# Shaping a minibinder for an AefR-like repressor

The target, an AefR-like transcriptional repressor from Kribbella antiqua: MFRAAIAALADQALTRNLAAVDLLRAGAGTDLQAVLEEVGLRLAECYCDERSWALRRLLQAEVTNLPDLLDIVRERASDKVNEALADRFARLALAGHLSVSDPAVAAEQFGALLTAPLETRSQLGTRTLPEKELTEVTQNAVRTFLRAFSNG

The starting minibinder, 74 residues long: NEMLEFFKEMADSVKNATLHQLQEYLRFSEVMLEDYKQELKEADEDDEELKEEIDEIEKLIEKTKKAIEEKENQ

The site joins two largely helical stretches of the target. Binder helix 1 lies against target M1, F2, A4, A5 and L9. Binder helix 2 covers target A54, L55, L58 and A61, a nonpolar patch bordered by the charged E50, R51, R57 and E62.

All structures and binding outcomes here are computed, not measured. Each mutant is made from the best design so far, the incumbent, and compared with it.

## Mutant 1

Rank the mutant with E5Y, E9D, M10Y and E24Q against the starting design: which is predicted to bind more strongly?

Prediction: The starting design, by far. Its E5 and E9 rest on target M1, its M10 meets target F2, and its E24 pairs with target R57. The mutations reshape the first contacts and remove the ion pair, but without a reliable pose the cause stays open.

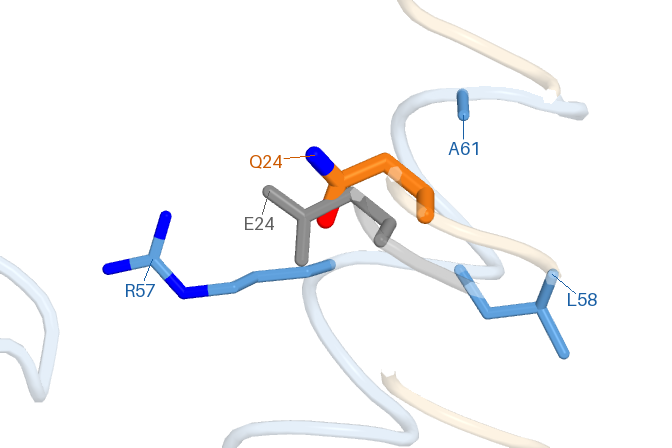
E24Q near target R57, L58 and A61, with the old side chain gray, the new one orange and target residues blue. Dashes in these pictures mark polar contacts in a single prediction; the description keeps to bonds found in a majority of the models.

## Mutant 2

Assume M3F, F6L and K59E are introduced. Is binding predicted to drop?

Prediction: Yes, it drops. In the incumbent, M3 and F6 cover target F2, A5 and L9, while binder K59, in helix 3, has no lasting contact. Both interface replacements stay hydrophobic, yet the mutant cannot be placed with confidence. The contacts do not explain why.

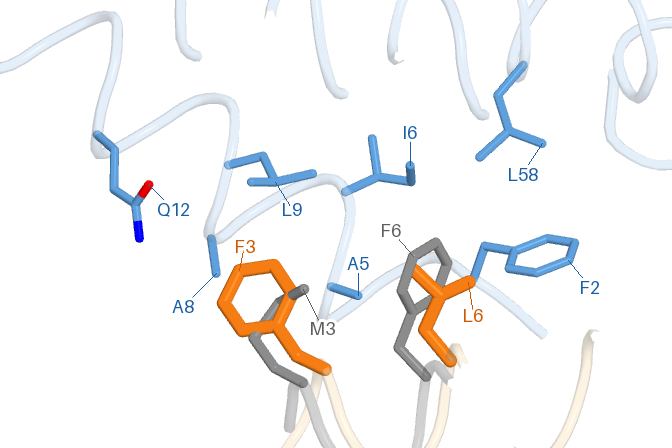
F6L and M3F near target F2, A5, L9 and L58.

## Mutant 3

Would M3F with Y25R help or hurt the modelled interaction?

Prediction: Neither, really. Binder F3 covers target A5 and L9, as methionine does. Binder Y25 leans on target L58 and hydrogen-bonds to target E62, whereas arginine forms a salt bridge with E62. Charge pairing may offset the lost packing. The starting design stays.

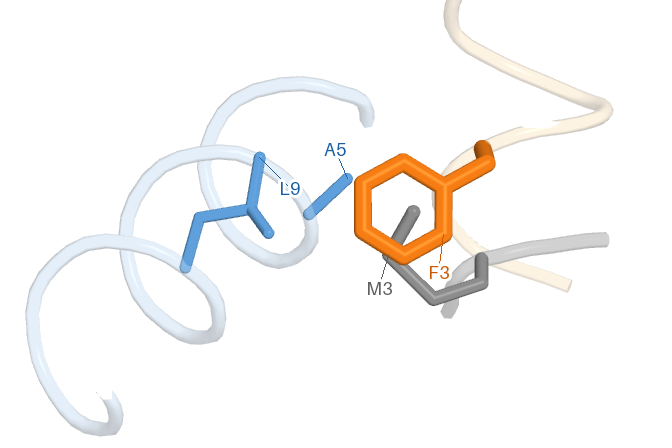
M3F beside target A5 and L9.

## Mutant 4

Judge the mutant with E2R, M3L, E5R and R27L: does predicted binding drop?

Prediction: Yes, steeply. Removing binder R27 should ease repulsion from target R57, but the other mutations alter residues lying on target M1, A4, A5 and L9, reversing two charges. No dependable pose emerges; any relief seems to be outweighed.

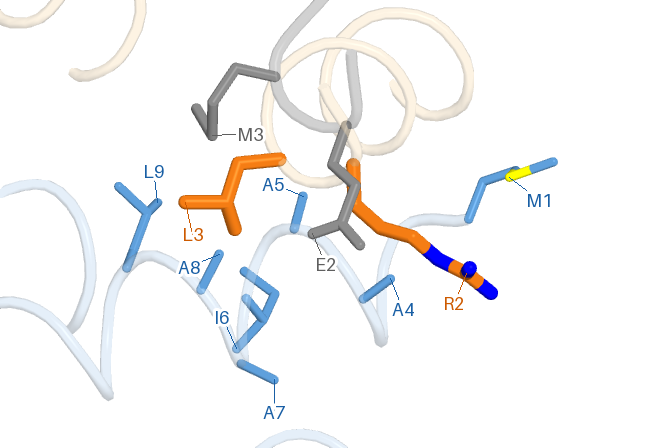
M3L and E2R, laid onto the incumbent's pose, near target M1, A4, A5 and L9.

## Mutant 5

Determine whether predicted binding rises after F6V, E9V and H20V.

Prediction: No, it falls sharply. The original side chains touch target F2 and A5, M1, and A61, respectively. Valine is short and branches near the backbone, so it may cost both reach and helix stability. The mutant's placement is uncertain.

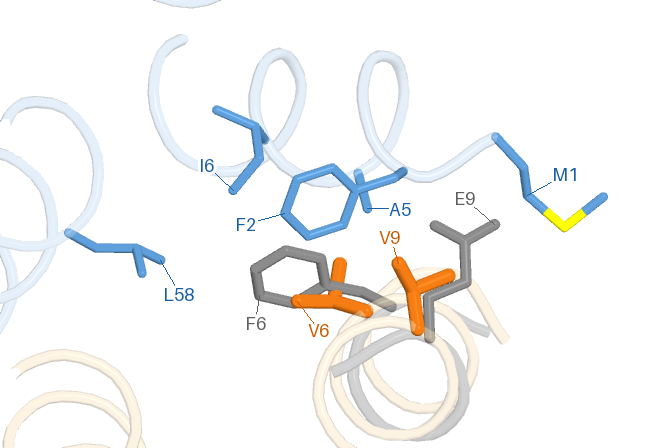
F6V and E9V near target M1, F2 and A5.

## Mutant 6

Is the mutant with E2P, M3F, Y25R and E34K expected to bind worse than the incumbent?

Prediction: No, it is better. Binder P2, at the helix start where proline fits well, keeps target A4 and adds A5. Binder F3 reaches target A8 as well as A5 and L9. Binder R25 pairs with target E62, and K34 gains a salt bridge to target E50, although binder Q21 loses its hydrogen bond to target E62.

Since M3F with Y25R comes out level, the gain probably depends on E2P, E34K or both. All four mutations carry forward.

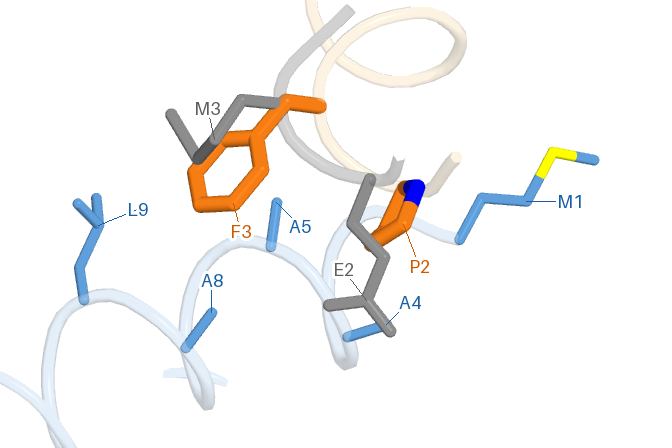
E2P and M3F near target A4, A5, A8 and L9.

## Mutant 7

Rank Q21N with V31A against the incumbent: which has the stronger computed binding?

Prediction: The incumbent, by a wide margin. Binder Q21 hydrogen-bonds to the backbone of target A61, and binder V31 nestles among target E50, R51 and A54. Both replacements are shorter and may fall out of reach, though there is no trustworthy pose to check.

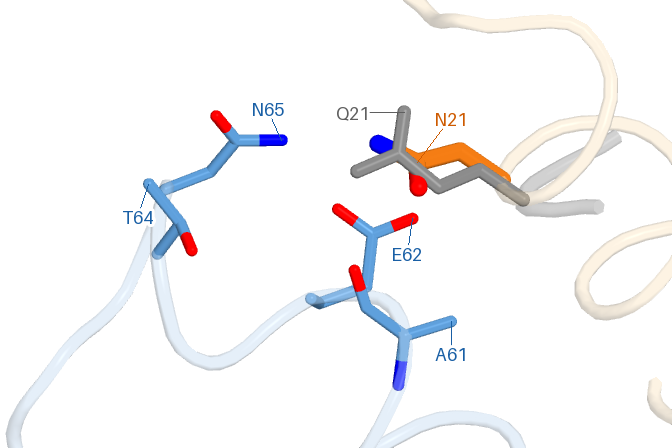
Q21N near target A61, E62, T64 and N65.

## Mutant 8

Suppose we introduce E5S, E9Q, M32Q and K34N. Is binding predicted to drop?

Prediction: Yes, it drops. Binder S5 still meets target M1, but Q9 retains only target F2. Binder M32 sits against target L9 and R51, whereas glutamine merely grazes R51. Binder N34 gives up the salt bridge to target E50. Lost packing and lost charge pairing plausibly both contribute.

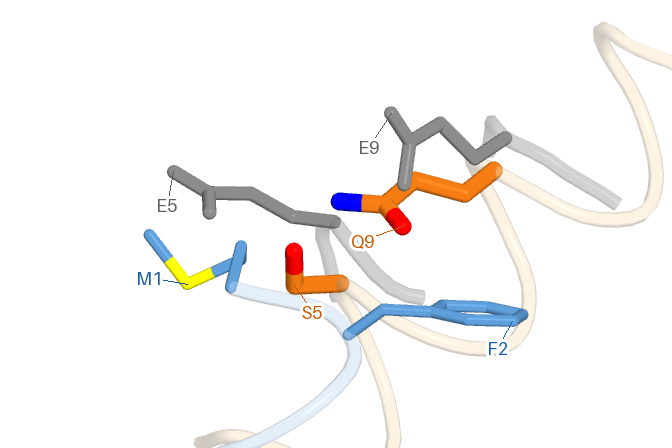
E9Q and E5S beside target M1 and F2.

## Mutant 9

Would P2Y, R25Y and F28Y help or hurt modelled binding?

Prediction: Hurt, badly. Binder F28 sits among target L9, A54, L55 and L58, nonpolar surroundings that may not suit a hydroxyl. The other mutations add bulk near target A4 and A5 and remove the charge facing target E62. No convincing complex results.

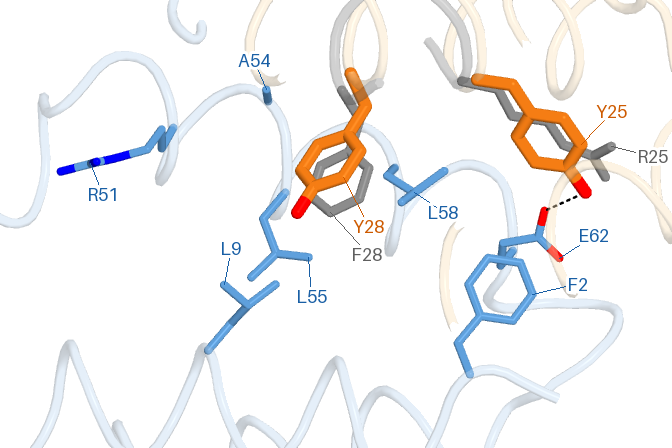
F28Y and R25Y near target L9, L55, L58 and E62.

## Mutant 10

Judge E24D, R25K, F28I and E39M together: does computed binding drop?

Prediction: Yes, greatly. Binder D24 and K25 keep their charges but have less reach toward target R57 and E62. Binder I28 lacks the ring that meets the target's leucines, while the original E39 only brushes target R51. With the pose unresolved, poorer fit is an inference.

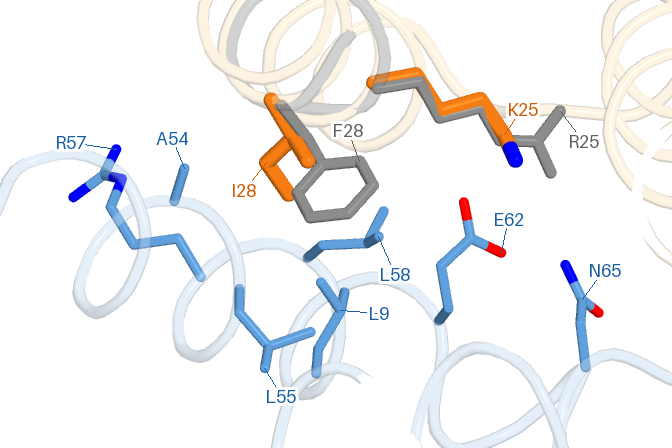
F28I and R25K, laid onto the incumbent's pose, near target L9, L55, L58 and E62.

## Mutant 11

Determine whether F3L, E24D and R25K raise predicted binding.

Prediction: No, it falls a long way. Binder F28 is intact this time, yet the mutant still finds no clear placement. Losing the ring over target A5, A8 and L9 may matter, as may shortening the partners of target R57 and E62. Conservative mutations are not automatically harmless.

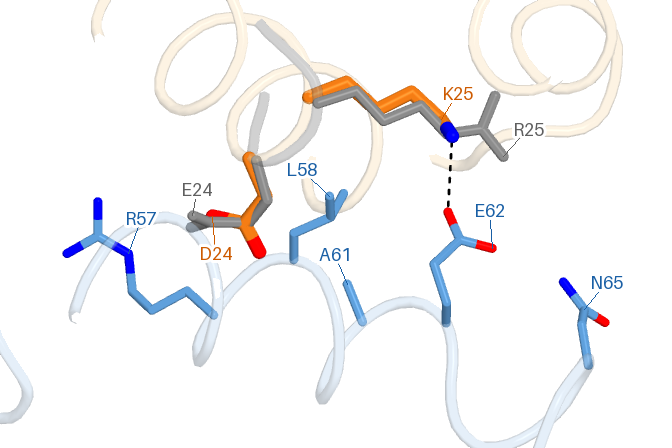
E24D and R25K near target R57, A61 and E62.

## Mutant 12

Is the mutant with F3L, F28L, V31Y and E39L predicted to bind worse than the incumbent?

Prediction: Yes, far worse. Both binder rings touching target L9 disappear, and tyrosine may crowd the space beside target E50, R51 and A54. Binder E39 has little contact to lose. The pose is unreliable, and these effects cannot be separated.

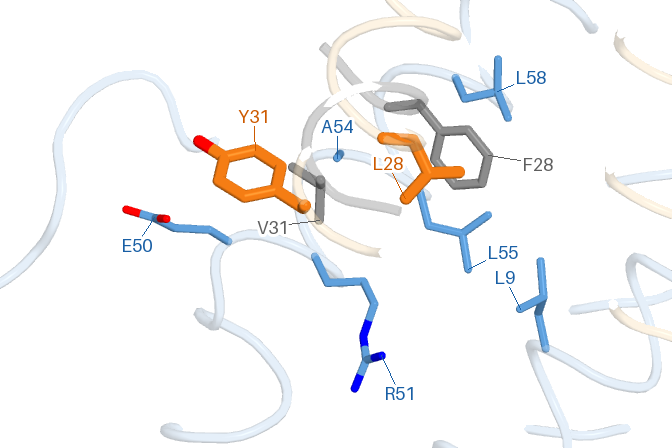
F28L and V31Y near target L9, E50, R51, A54 and L58.

## Mutant 13

Rank R27H with Y36F against the incumbent: which is expected to bind more strongly?

Prediction: The mutant appears stronger. Binder R27 holds a positive charge close to target R57. Histidine, mostly neutral, keeps that contact and adds target A54. Binder position 36 has no steady contact either way, so reduced repulsion is a likely, though not isolated, cause. Both mutations carry forward.

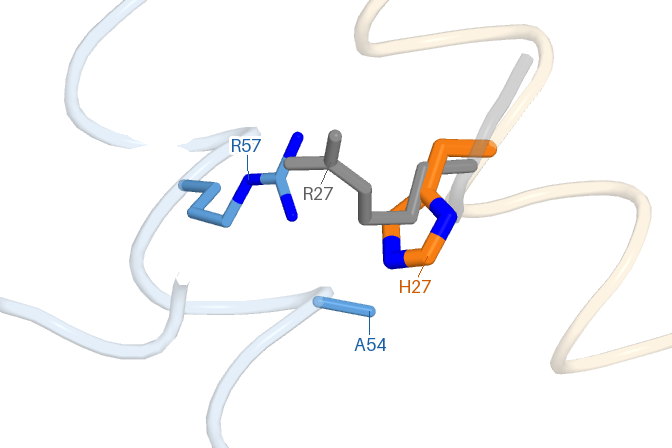
R27H beside target A54 and R57.

## Mutant 14

Assume E24A and H27N are made. Is binding predicted to drop?

Prediction: No, it stays level. Binder A24 loses the salt bridge to target R57, and binder N27 only skims target A54 and R57. Binder Q21 moves its hydrogen bond from the target's A61 backbone to E62. The bridge seems dispensable here, but the incumbent stays.

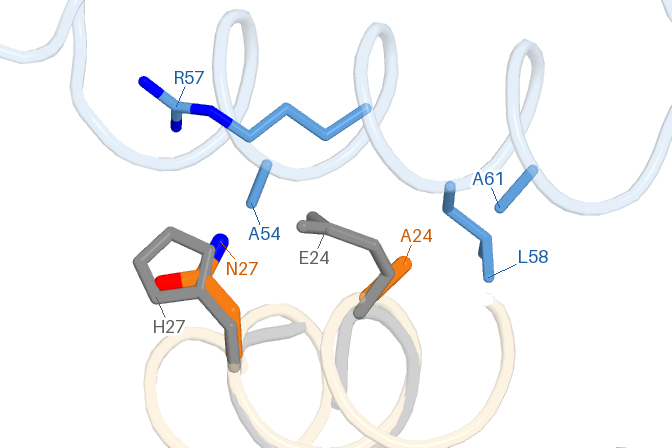
E24A and H27N near target A54, R57, L58 and A61.

## Mutant 15

Would F3V with E9P help or hurt the predicted interaction?

Prediction: Hurt. Binder V3 leaves target A5, A8 and L9 and only brushes F2 and R3. Binder P9 loses target M1 and may distort helix 1. The pose shifts, and new contacts, including binder F6 with target L69 and binder F7 with target I6, apparently fail to compensate.

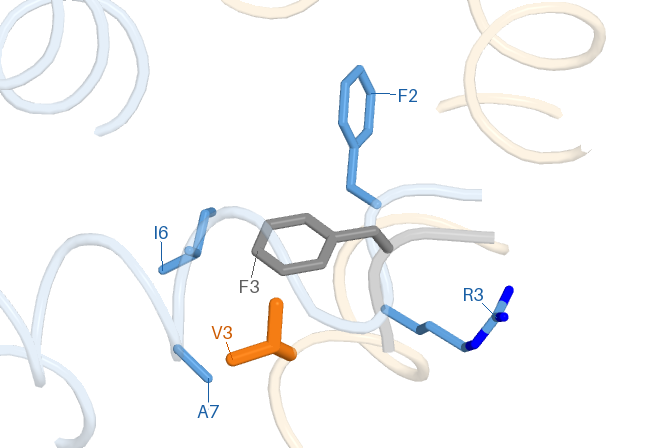
F3V near target F2, R3, I6 and A7, with the old binder laid onto the new pose.

## Mutant 16

Judge the mutant with F6L, E24A and L60A: does modelled binding drop?

Prediction: No, it climbs. Binder L6 keeps the contacts with target F2 and A5. Binder A24 gives up the bridge to target R57, and binder Q21 again switches its hydrogen bond to target E62. Binder position 60, in helix 3, has no lasting contact before or after.

The contacts do not clearly explain the gain, and F6L also appears in the weaker mutant 2, so context may matter. All three mutations carry forward.

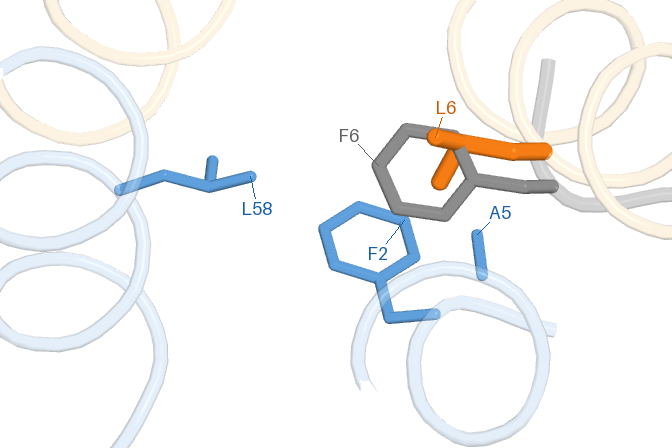
F6L beside target F2, A5 and L58.

## Mutant 17

Determine whether computed binding rises after F28W and K34Y.

Prediction: No, it plunges. Tryptophan may be too large for the space among target L9, A54, L55 and L58, and tyrosine cannot replace lysine's salt bridge to target E50. No secure pose is available to distinguish these explanations.

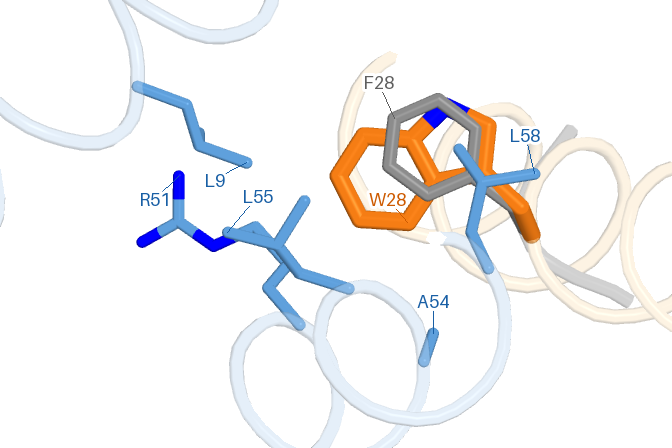
F28W near target L9, A54, L55 and L58.

## Mutant 18

Is the mutant with S13T and D44G expected to bind worse than the incumbent?

Prediction: No, it is equivalent. Binder positions 13, in helix 1, and 44, in a loop, make no persistent target contact in either design, which fits the outcome. Neither mutation is kept.

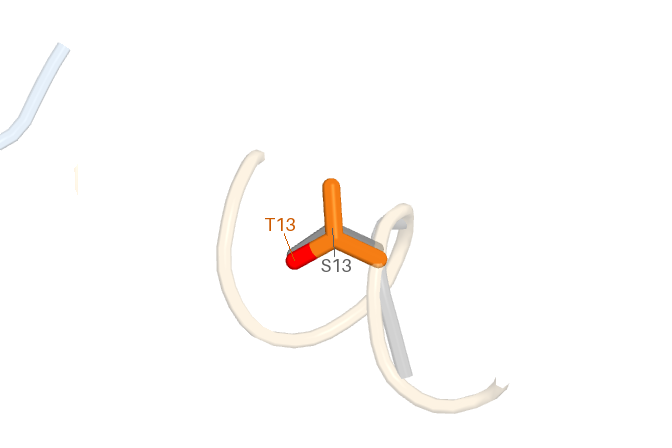
S13T, with no target residue close enough to draw.

## Mutant 19

Rank F3L, E9K and A24V together against the incumbent: which has the stronger predicted binding?

Prediction: The incumbent, by far. Binder V24 packs more fully against target R57, L58 and A61, but binder L3 loses target A5, A8 and L9. The pose shifts, bringing binder K9 and L6 onto target L66 and taking binder H20 off target A61. The missing ring may be an anchor, though F3L is never tried alone.

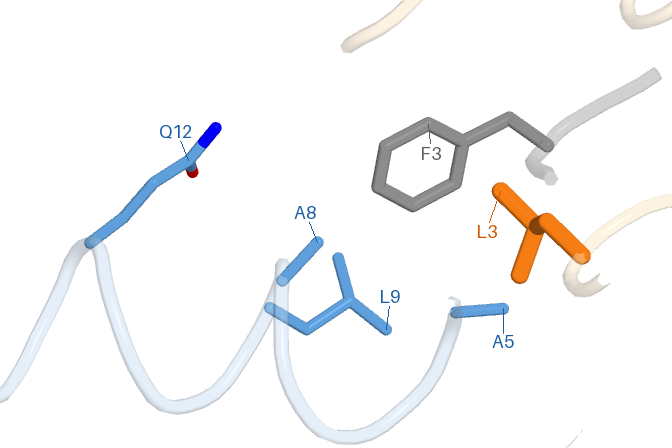
F3L near target A5, A8, L9 and Q12.

## What this target wants

The overall best design is mutant 16: NPFLELFKEMADSVKNATLHQLQARLHFSEVMLKDFKQELKEADEDDEELKEEIDEIEKAIEKTKKAIEEKENQ

It carries E2P, M3F, F6L, E24A, Y25R, R27H, E34K, Y36F and L60A. Its interface is confidently modelled, and it is predicted to bind far better than the start.

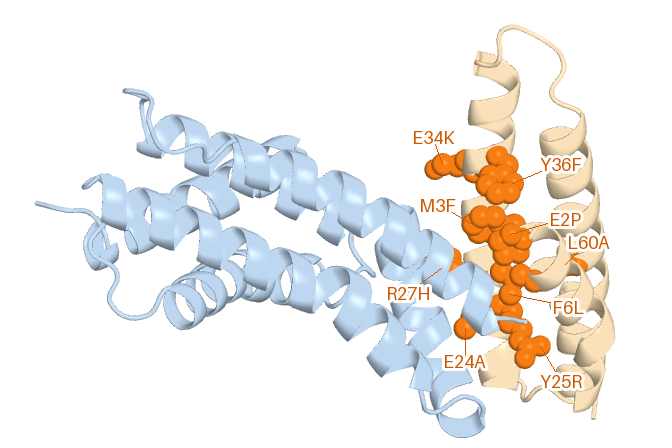
The final complex, with the target pale blue, the binder pale orange and side chains that differ from the start as orange spheres.

The predictions favor a hydrophobic center, with binder F3 on target A5, A8 and L9, and binder F28 among target L9, A54, L55 and L58. Every mutant that replaces either phenylalanine fares worse, though always alongside other mutations. Binder P2, L6, M10, V31 and M32 extend this nonpolar surface.

Around it, they favor complementary polar groups: binder R25 and Q21 facing target E62, binder K34 facing target E50, and binder D35 facing target R51. Beside target R57, a mostly neutral binder H27 suits, and alanine suffices at binder position 24.

They argue against resizing or adding polarity to the central rings, shortening binder Q21 and V31 together, putting proline in the middle of helix 1, and facing the target's charges with like charges.